# Designing a nanobody against a Pseudomonas Hpt domain

The target is an Hpt domain-containing protein from Pseudomonas: MVFFNRGCLEAVTKGERLAQYDLLAALLESGREDYAKLQVYLKKPDRTELREFSSKLRGVALVVGSEFLVKACVRLEKACASPDSNLEQIYRDGHFLKFNMEVFERAISAELASRN

The starting nanobody, numbered sequentially along its chain: QVQLQESGGGLVQAGGSLRLSCAASEHTSSIFVAGWFRQAPGKEREFVAAILTDDGETYYADSVKGRFTISRDNAKRTQYLQMSSLKPEDTAVYYCAALIRPPGGGYYDYERYWGQGTQVTVSS

The two are predicted to dock like this:
């Protein structure tokens, strides 16, 4: 369950296929919006903004059962919260999250395509 | 100019093993994430495995967990994919990937790079 868990998707939507499709479509749209926000944040990182961003995204990742995205969010949250983290660590973990979001988008797109 | 080059692909029988390698051509760049993707005919490129160079943490697609192992030799700037218990459904072109800060770039200049791919064919 690297990017999303079909079992989690089933549970949240109570097995209704139209609801699953709608949730996946909403995840794709919001994911693309969040990806664009992250790109802006990474031009001039603010620890508070990035921490709040990654915390919110971790919540979404937990709902869909994405282990890889959860770990990327946790890394960035920790880097932003730690007074010992330097700016390079924040950029590295931010770009790791960006990478994860690109792979997540592809996985959701593929799942939607398979349901047509 | 950073280039990634895969090697170690080939034809193998089901149940067999292969080890893929990927080397970066440039040693002054910072490689942060090293990974492998694969693409079977008519399918989208999919994630296989990744390793972070800072702490060695690894990630695997569910379809390969327990069978594939990613590793990296930072001194050689080479990542490896050890594939075991291979199945016909593992047949694909395998691409190495990396998240790299290129030479002369600032710490905000990370880019994703791809290798050219190496064919793995698993016969039954």
């Amino acid at each position: 369950m690297v990017f999303f868990n079909r079992g989690c998707l089933e549970a949240v939507t109570k097995g209704e296929r139209l609801a699953q499709y709608d949730l996946l479509a909403a995840l794709l749209e919001s994911g693309r919006e969040d990806y664009a926000k992250l790109q802006v944040y990474l031009k001039k990182p603010d620890r508070t903004e990035l921490r709040e961003f990654s915390s919110k995204l971790r919540g979404v990742a937990l709902v869909v059962g994405s282990e890889f995205l959860v770990k990327a969010c946790v890394r960035l949250e920790k880097a932003c919260a730690s007074p010992d983290s330097n700016l390079e660590q924040i950029y590295r973990d931010g770009h790791f999250l960006k990478f994860n979001m690109e792979v997540f988008e592809r996985a959701i797109s593929a799942e939607l395509a398979s349901r047509n | 100019q950073v280039q990634l080059q895969e090697s170690g692909g080939g034809l193998v029988q089901a149940g067999g093993s292969l080890r893929l390698s990927c080397a970066a051509s440039e040693h002054t760049s910072s490689i942060f994430v090293a990974g492998w993707f694969r693409q079977a005919p008519g399918k989208e490129r999919e994630f296989v495995a990744a390793i972070l160079t800072d702490d060695g943490e690894t990630y695997y697609a569910d379809s390969v967990k327990g069978r594939f192992t990613i590793s990296r030799d930072n001194a050689k700037r080479t990542q490896y994919l050890q594939m075991s218990s291979l199945k016909p459904e593992d047949t694909a072109v395998y691409y190495c990937a990396a998240l790299i800060r290129p030479p002369g770039g600032g710490y905000y200049d990370y880019e994703r790079y791809w290798g050219q791919g190496t064919q793995v064919t698993v016969s039954s």

All structures and outcomes here are computed predictions, not laboratory measurements.

## Aromatic contacts in the CDRs

Problem: What does F32->I/Y110->R do to the starting nanobody?

Solution: The modelled interface deteriorates sharply. In the parent, F32 in CDR1 rests against target R92 and F96, and Y110 in CDR3 against target R92 and H95. With both rings gone, no reliable binding arrangement emerges. An arginine near target R92 could also add repulsion.

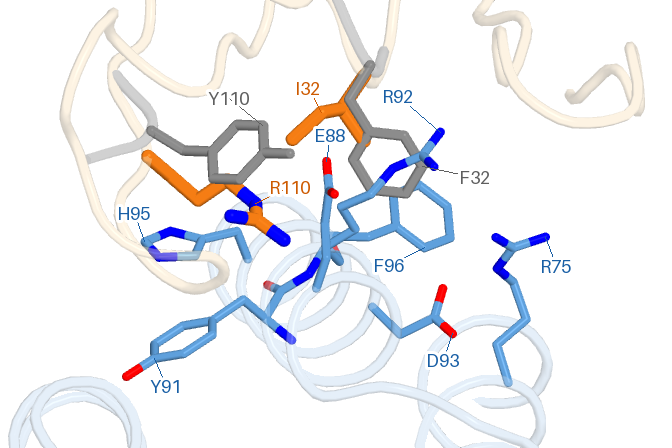
F32->I/Y110->R laid onto the parent's pose near target R92, H95 and F96, with old side chains gray, new ones orange and target residues blue. In every panel, a dashed line is a polar contact in that particular model; the text follows the consensus of the predictions, so the two can differ.

Problem: How does L52->N/Y110->H fare?

Solution: It is predicted to destabilize the complex greatly, leaving its geometry uncertain. The parent's L52, in CDR2, lies against target R75 and F96. Polar asparagine may suit that surface poorly, and histidine offers a smaller ring than Y110.

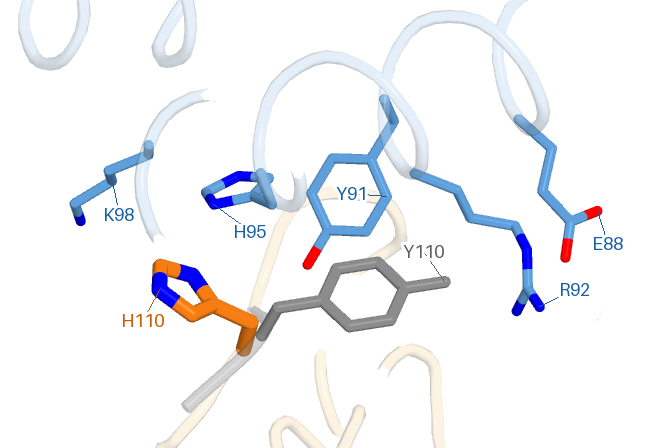
Y110->H near target Y91, R92 and H95.

Problem: What follows from Y59->H/R101->L?

Solution: The modelled interface deteriorates. H59 in CDR2 keeps the tyrosine's contacts with target F68 and K71, but L101 in CDR3 finds no lasting partner. Losing R101's salt bridge to target E88 is a plausible cause, though neither change is tested alone.

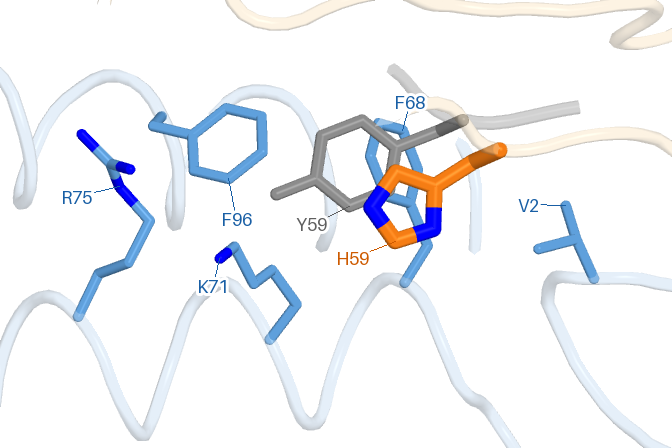
Y59->H beside target F68 and K71.

Problem: What happens with Y108->F/Y110->L in CDR3?

Solution: A large destabilization is predicted, with no trustworthy placement of the nanobody. The parent's Y108 packs against target Y91 and hydrogen-bonds to target H95 through its backbone. Phenylalanine could in principle do both, so suspicion leans toward the loss of Y110's ring.

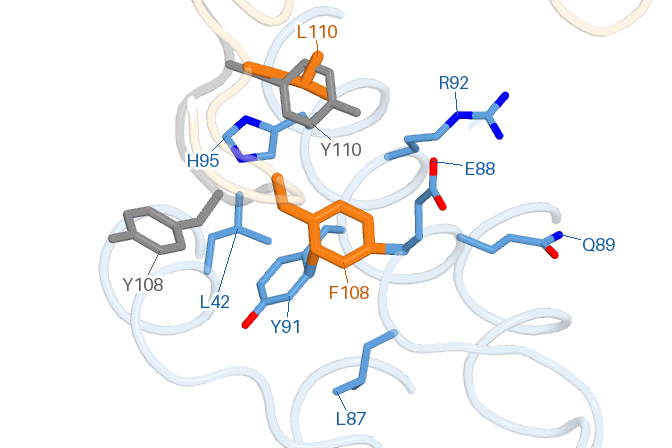
Y108->F/Y110->L near target Y91, R92 and H95.

Problem: What is the effect of F32->G/Y108->P?

Solution: The pair is predicted to destabilize the complex. G32 only grazes target R92 and gives up target F96. P108 still meets target Y91, but the backbone hydrogen bond to target H95 disappears. A new hydrogen bond from Y110 to target E88 apparently cannot compensate.

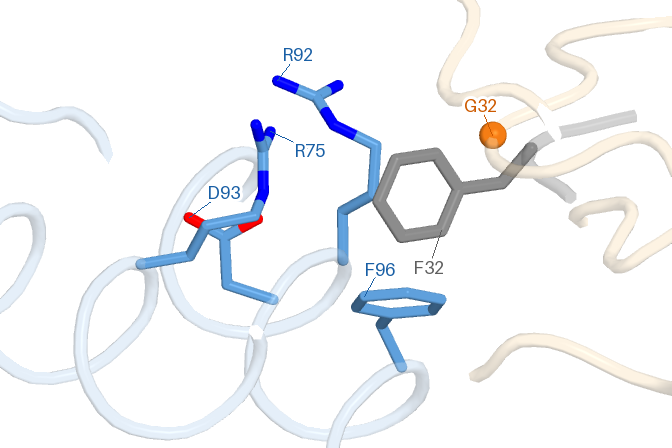
F32->G near target R92 and F96.

Problem: Where does F32->V/Y107->R lead?

Solution: The modelled interface holds about level, and the parent stays. V32 preserves contact with target R92 and F96. R107 in CDR3 drops the tyrosine's packing on target L87 and Y91, but Y108 picks up the former and Y110 the latter, while V33 reaches target F99. These neighbors may offset the loss.

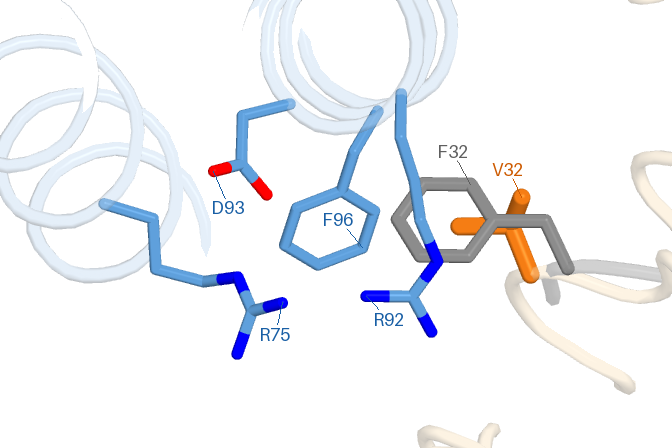
F32->V beside target R92 and F96.

## CDR2 and the target's arginines

Problem: How does the complex respond to F32->I/D54->E?

Solution: Its modelled interface deteriorates. E54 in CDR2 retains both of the aspartate's salt bridges, to target R75 and R92, and framework F47 gains target V103. I32, however, touches target R92 without reaching target F96. That missing hydrophobic contact may matter, as may the longer acid.

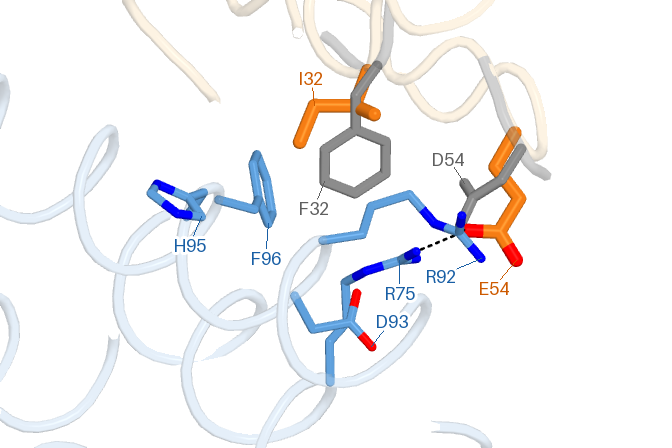
F32->I/D54->E near target R75, R92 and F96.

Problem: What comes of L52->F/D55->S in CDR2?

Solution: The design is predicted to destabilize the complex severely, and its orientation cannot be settled. Serine cannot replace D55's salt bridge to target R75, while phenylalanine may crowd the place where L52 meets target R75 and F96.

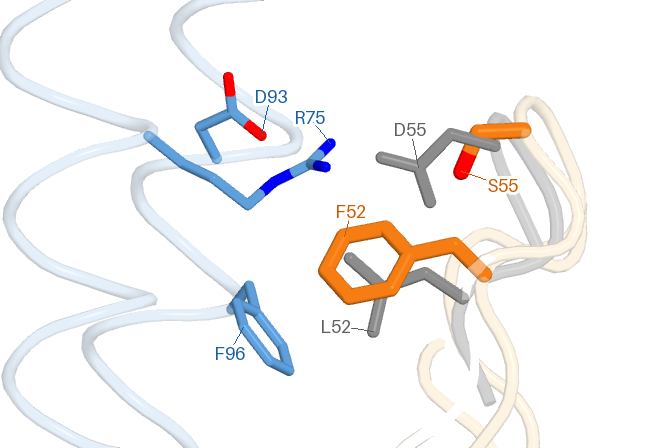
L52->F/D55->S near target R75 and F96.

## CDR3 and the aromatic patches

Problem: What does Y107->R/R112->K do?

Solution: The modelled interface improves, and this design becomes the parent. R107 trades target L87 and Y91 for packing against target E88. K112 keeps the arginine's contact with target F99 and its salt bridge to target E102, but no longer sits close to target R106. Less repulsion may explain the gain, although R107 could contribute.

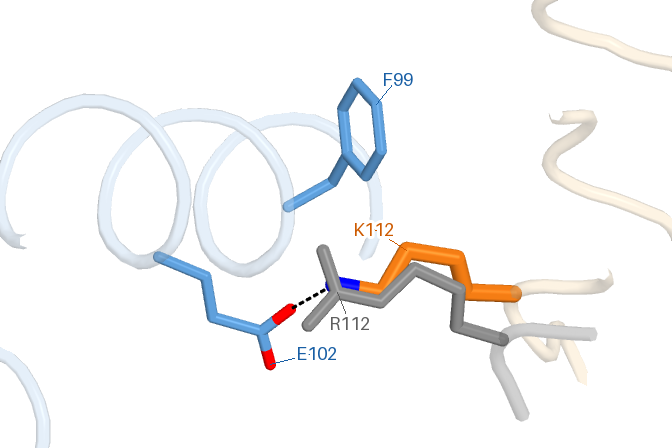
R112->K beside target F99 and E102.

Problem: How does F32->Y/R107->V compare with the new parent?

Solution: It is predicted to destabilize the complex. Y32 stays against target R92 and F96, swapping packing on target R75 for hydrogen bonds to that residue and target D93. V107 leaves target E88 for target Y91. The contacts offer no clear explanation.

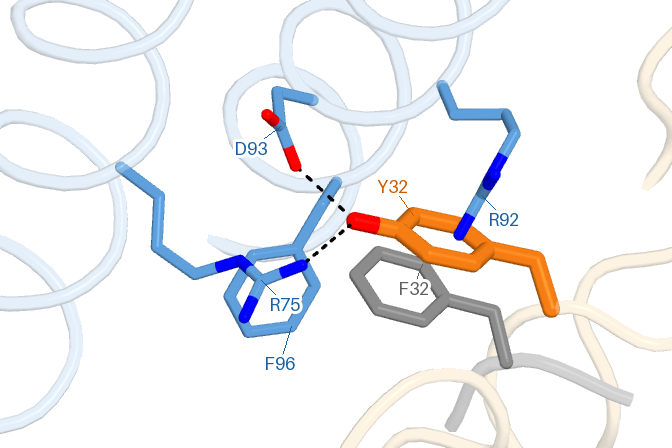
F32->Y among target R75, R92, D93 and F96.

Problem: What results from Y59->P/Y110->A?

Solution: The modelled interface deteriorates heavily, and no dependable pose remains. The parent's Y59 covers target V2, F68 and K71. Proline may distort the backbone there, and alanine removes the ring that Y110 lays against target R92 and H95.

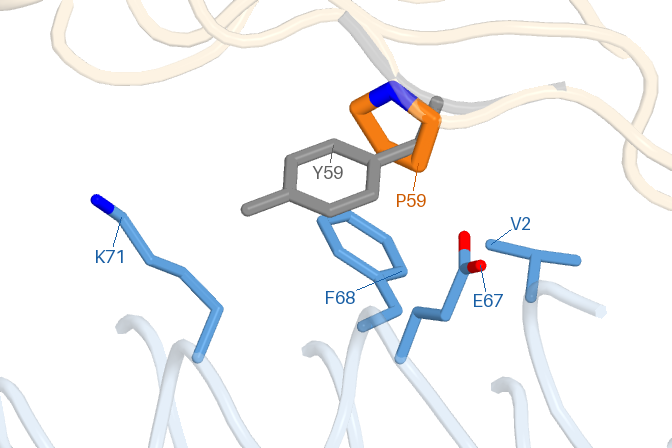
Y59->P laid onto the parent's pose near target V2, F68 and K71.

Problem: What happens with F32->W/Y59->G?

Solution: The pair is predicted to stabilize the complex and is carried forward. W32 keeps the packing on target R75, R92 and F96 and adds a hydrogen bond to the target's R92 backbone, something phenylalanine's ring cannot offer. G59 merely brushes target M1 and F68.

Nearby contacts rearrange: F47 lets go of target V2 and F68, and D62 of target M1. Meanwhile, L52 reaches target F68, K65 meets target V2, and Y60 forms a backbone-to-backbone hydrogen bond with target M1. Removing the tyrosine may let the target's N-terminus settle closer, so either change could be responsible.

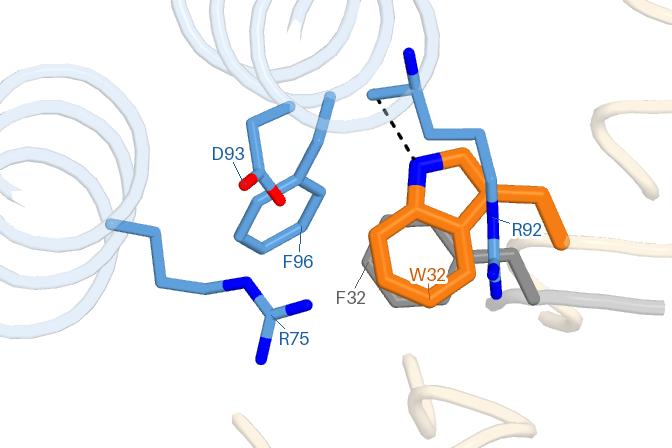
F32->W beside target R75, R92 and F96.

Problem: What is the effect of L99->D/R101->S in CDR3?

Solution: A severe destabilization is predicted, with the nanobody's position unresolved. The parent's L99 packs against target H95, and R101 pairs with target E88. The changes remove that salt bridge and put a charge near the target's aromatic rings, where burying it would probably be costly.

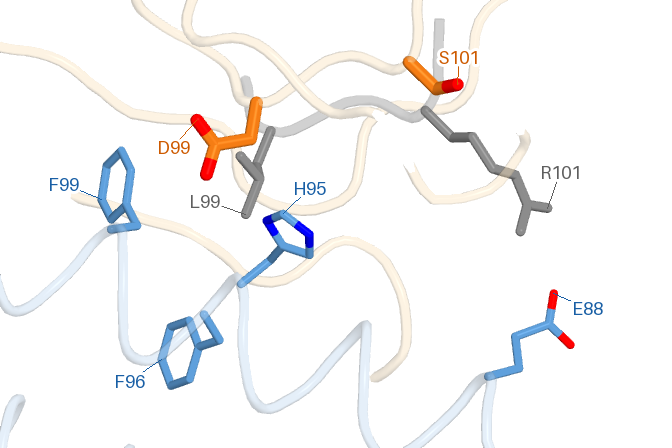
L99->D/R101->S near target E88, H95, F96 and F99.

## Around CDR2 and the target's helical face

Problem: How does D54->E/R107->S fare?

Solution: The modelled interface deteriorates sharply. This time E54 bridges only to target R75, losing target R92, and S107 gives up a faint contact with target E88. Elsewhere, L52 leaves target R75, Y108 leaves target L87, and framework E44 loses a salt bridge to target R106, which K112 now approaches. Both designs with E54 do worse than their parents, hinting that the shorter aspartate fits better.

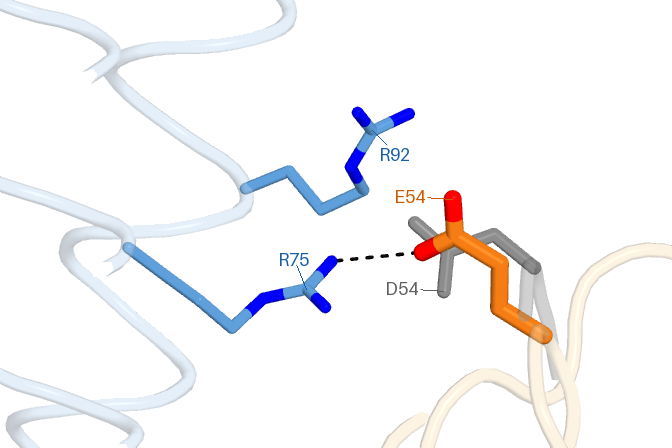
D54->E near target R75 and R92.

Problem: What follows from A50->V/T58->E in CDR2?

Solution: These changes are predicted to destabilize the complex. V50 keeps alanine's contact with target F68 and adds target F99, while E58, like the threonine, only skims target M1 and F68. The contacts do not account for the decline.

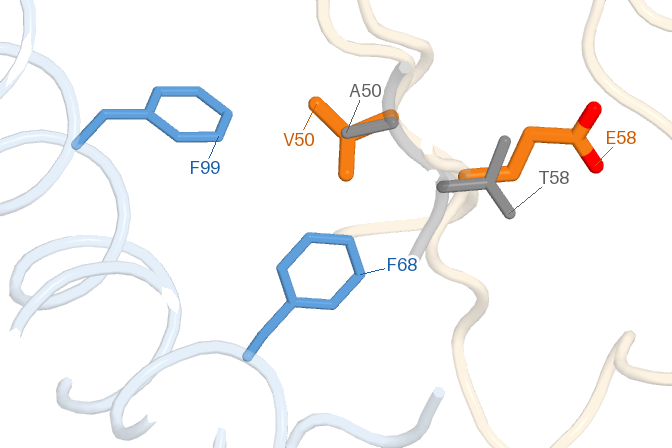
A50->V/T58->E near target F68 and F99.

Problem: Where does W32->Y/L52->Y lead?

Solution: The modelled interface deteriorates greatly. Y32 keeps only target R92, losing target R75, F96 and the backbone hydrogen bond. Y52 holds target R75 and F96 but exchanges target F68 for K71. Other contacts shift too, with V33 leaving target F99 and L99 reaching target F96. The bulkier residue at 52 may displace its neighbors.

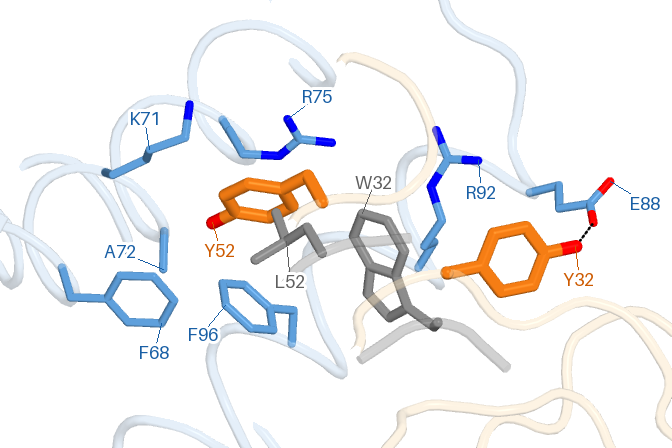
W32->Y/L52->Y among target F68, K71, R75, R92 and F96.

Problem: What does L99->T/Y110->S do?

Solution: It is predicted to destabilize the complex substantially. T99 leaves target H95 and hardly meets target F99. S110 packs against and hydrogen-bonds to target H95 but loses target R92. W32 shifts toward target H95, shedding target R75, F96 and its hydrogen bond, and D54 nears the like-charged target D93. The larger CDR3 side chains may help hold CDR1 in place.

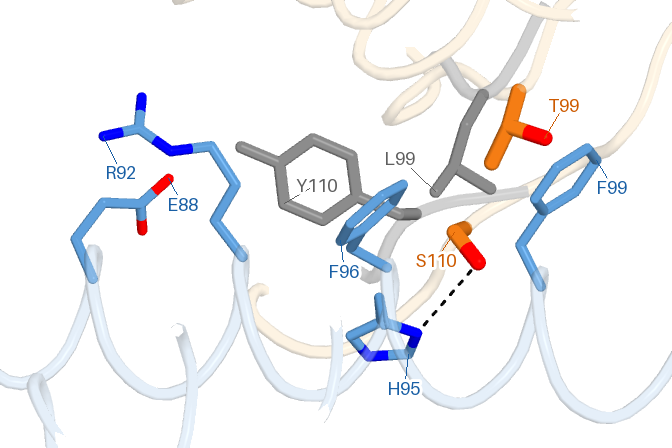
L99->T/Y110->S near target R92, H95, F96 and F99.

Problem: What comes of E57->D/E111->Y?

Solution: The modelled interface improves, and both changes are kept. D57 in CDR2 retains the glutamate's packing on target K71 and adds a salt bridge to it. Position 111 in CDR3 has no persistent target contact before or after, yet L99 gains target F99, and both D109 and the Y110 backbone hydrogen-bond to target H95. The salt bridge, a reshaped CDR3, or both could be behind the gain.

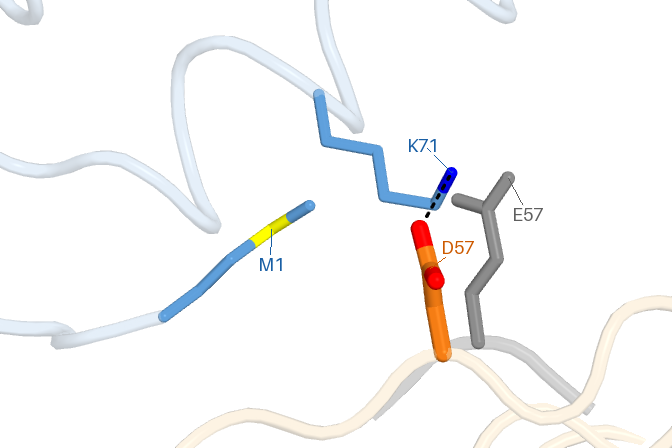
E57->D near target M1 and K71.

## The whole interface

The best design carries F32->W/E57->D/Y59->G/Y107->R/E111->Y/R112->K. Its modelled interface is confidently placed and greatly improved over the start.

Its sequence is: QVQLQESGGGLVQAGGSLRLSCAASEHTSSIWVAGWFRQAPGKEREFVAAILTDDGDTGYADSVKGRFTISRDNAKRTQYLQMSSLKPEDTAVYYCAALIRPPGGGRYDYYKYWGQGTQVTVSS

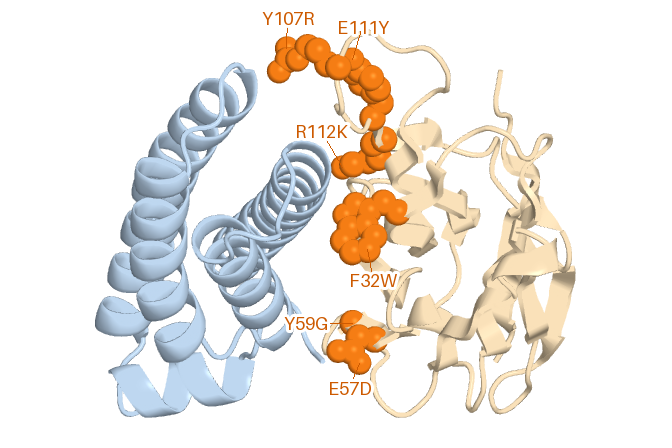
The final complex, with the target pale blue, the nanobody pale orange and side chains that differ from the start as orange spheres.

The predictions favor hydrophobic cover for target F68, F96, F99 and V103, supplied by the nanobody's W32, V33, F37, F47, A50, L52 and L99. Tryptophan at 32 also hydrogen-bonds to the target's R92 backbone. Y108 covers target L87 and Y91, and Y110 covers target R92 and H95.

Around this core, they favor complementary charges: short acids at 54, 55 and 57 facing target K71, R75 and R92, with R101 opposite target E88 and K112 opposite target E102. Glycine at 59 may leave room for the backbone of T58 and Y60 to pair with the target's N-terminus.

The predictions argue against replacing Y110, L52 or L99, since every design that does so deteriorates sharply. They also disfavor lengthening D54 or removing the charge at 55 or 101. Because changes always come in pairs, each of these single-position preferences remains an inference.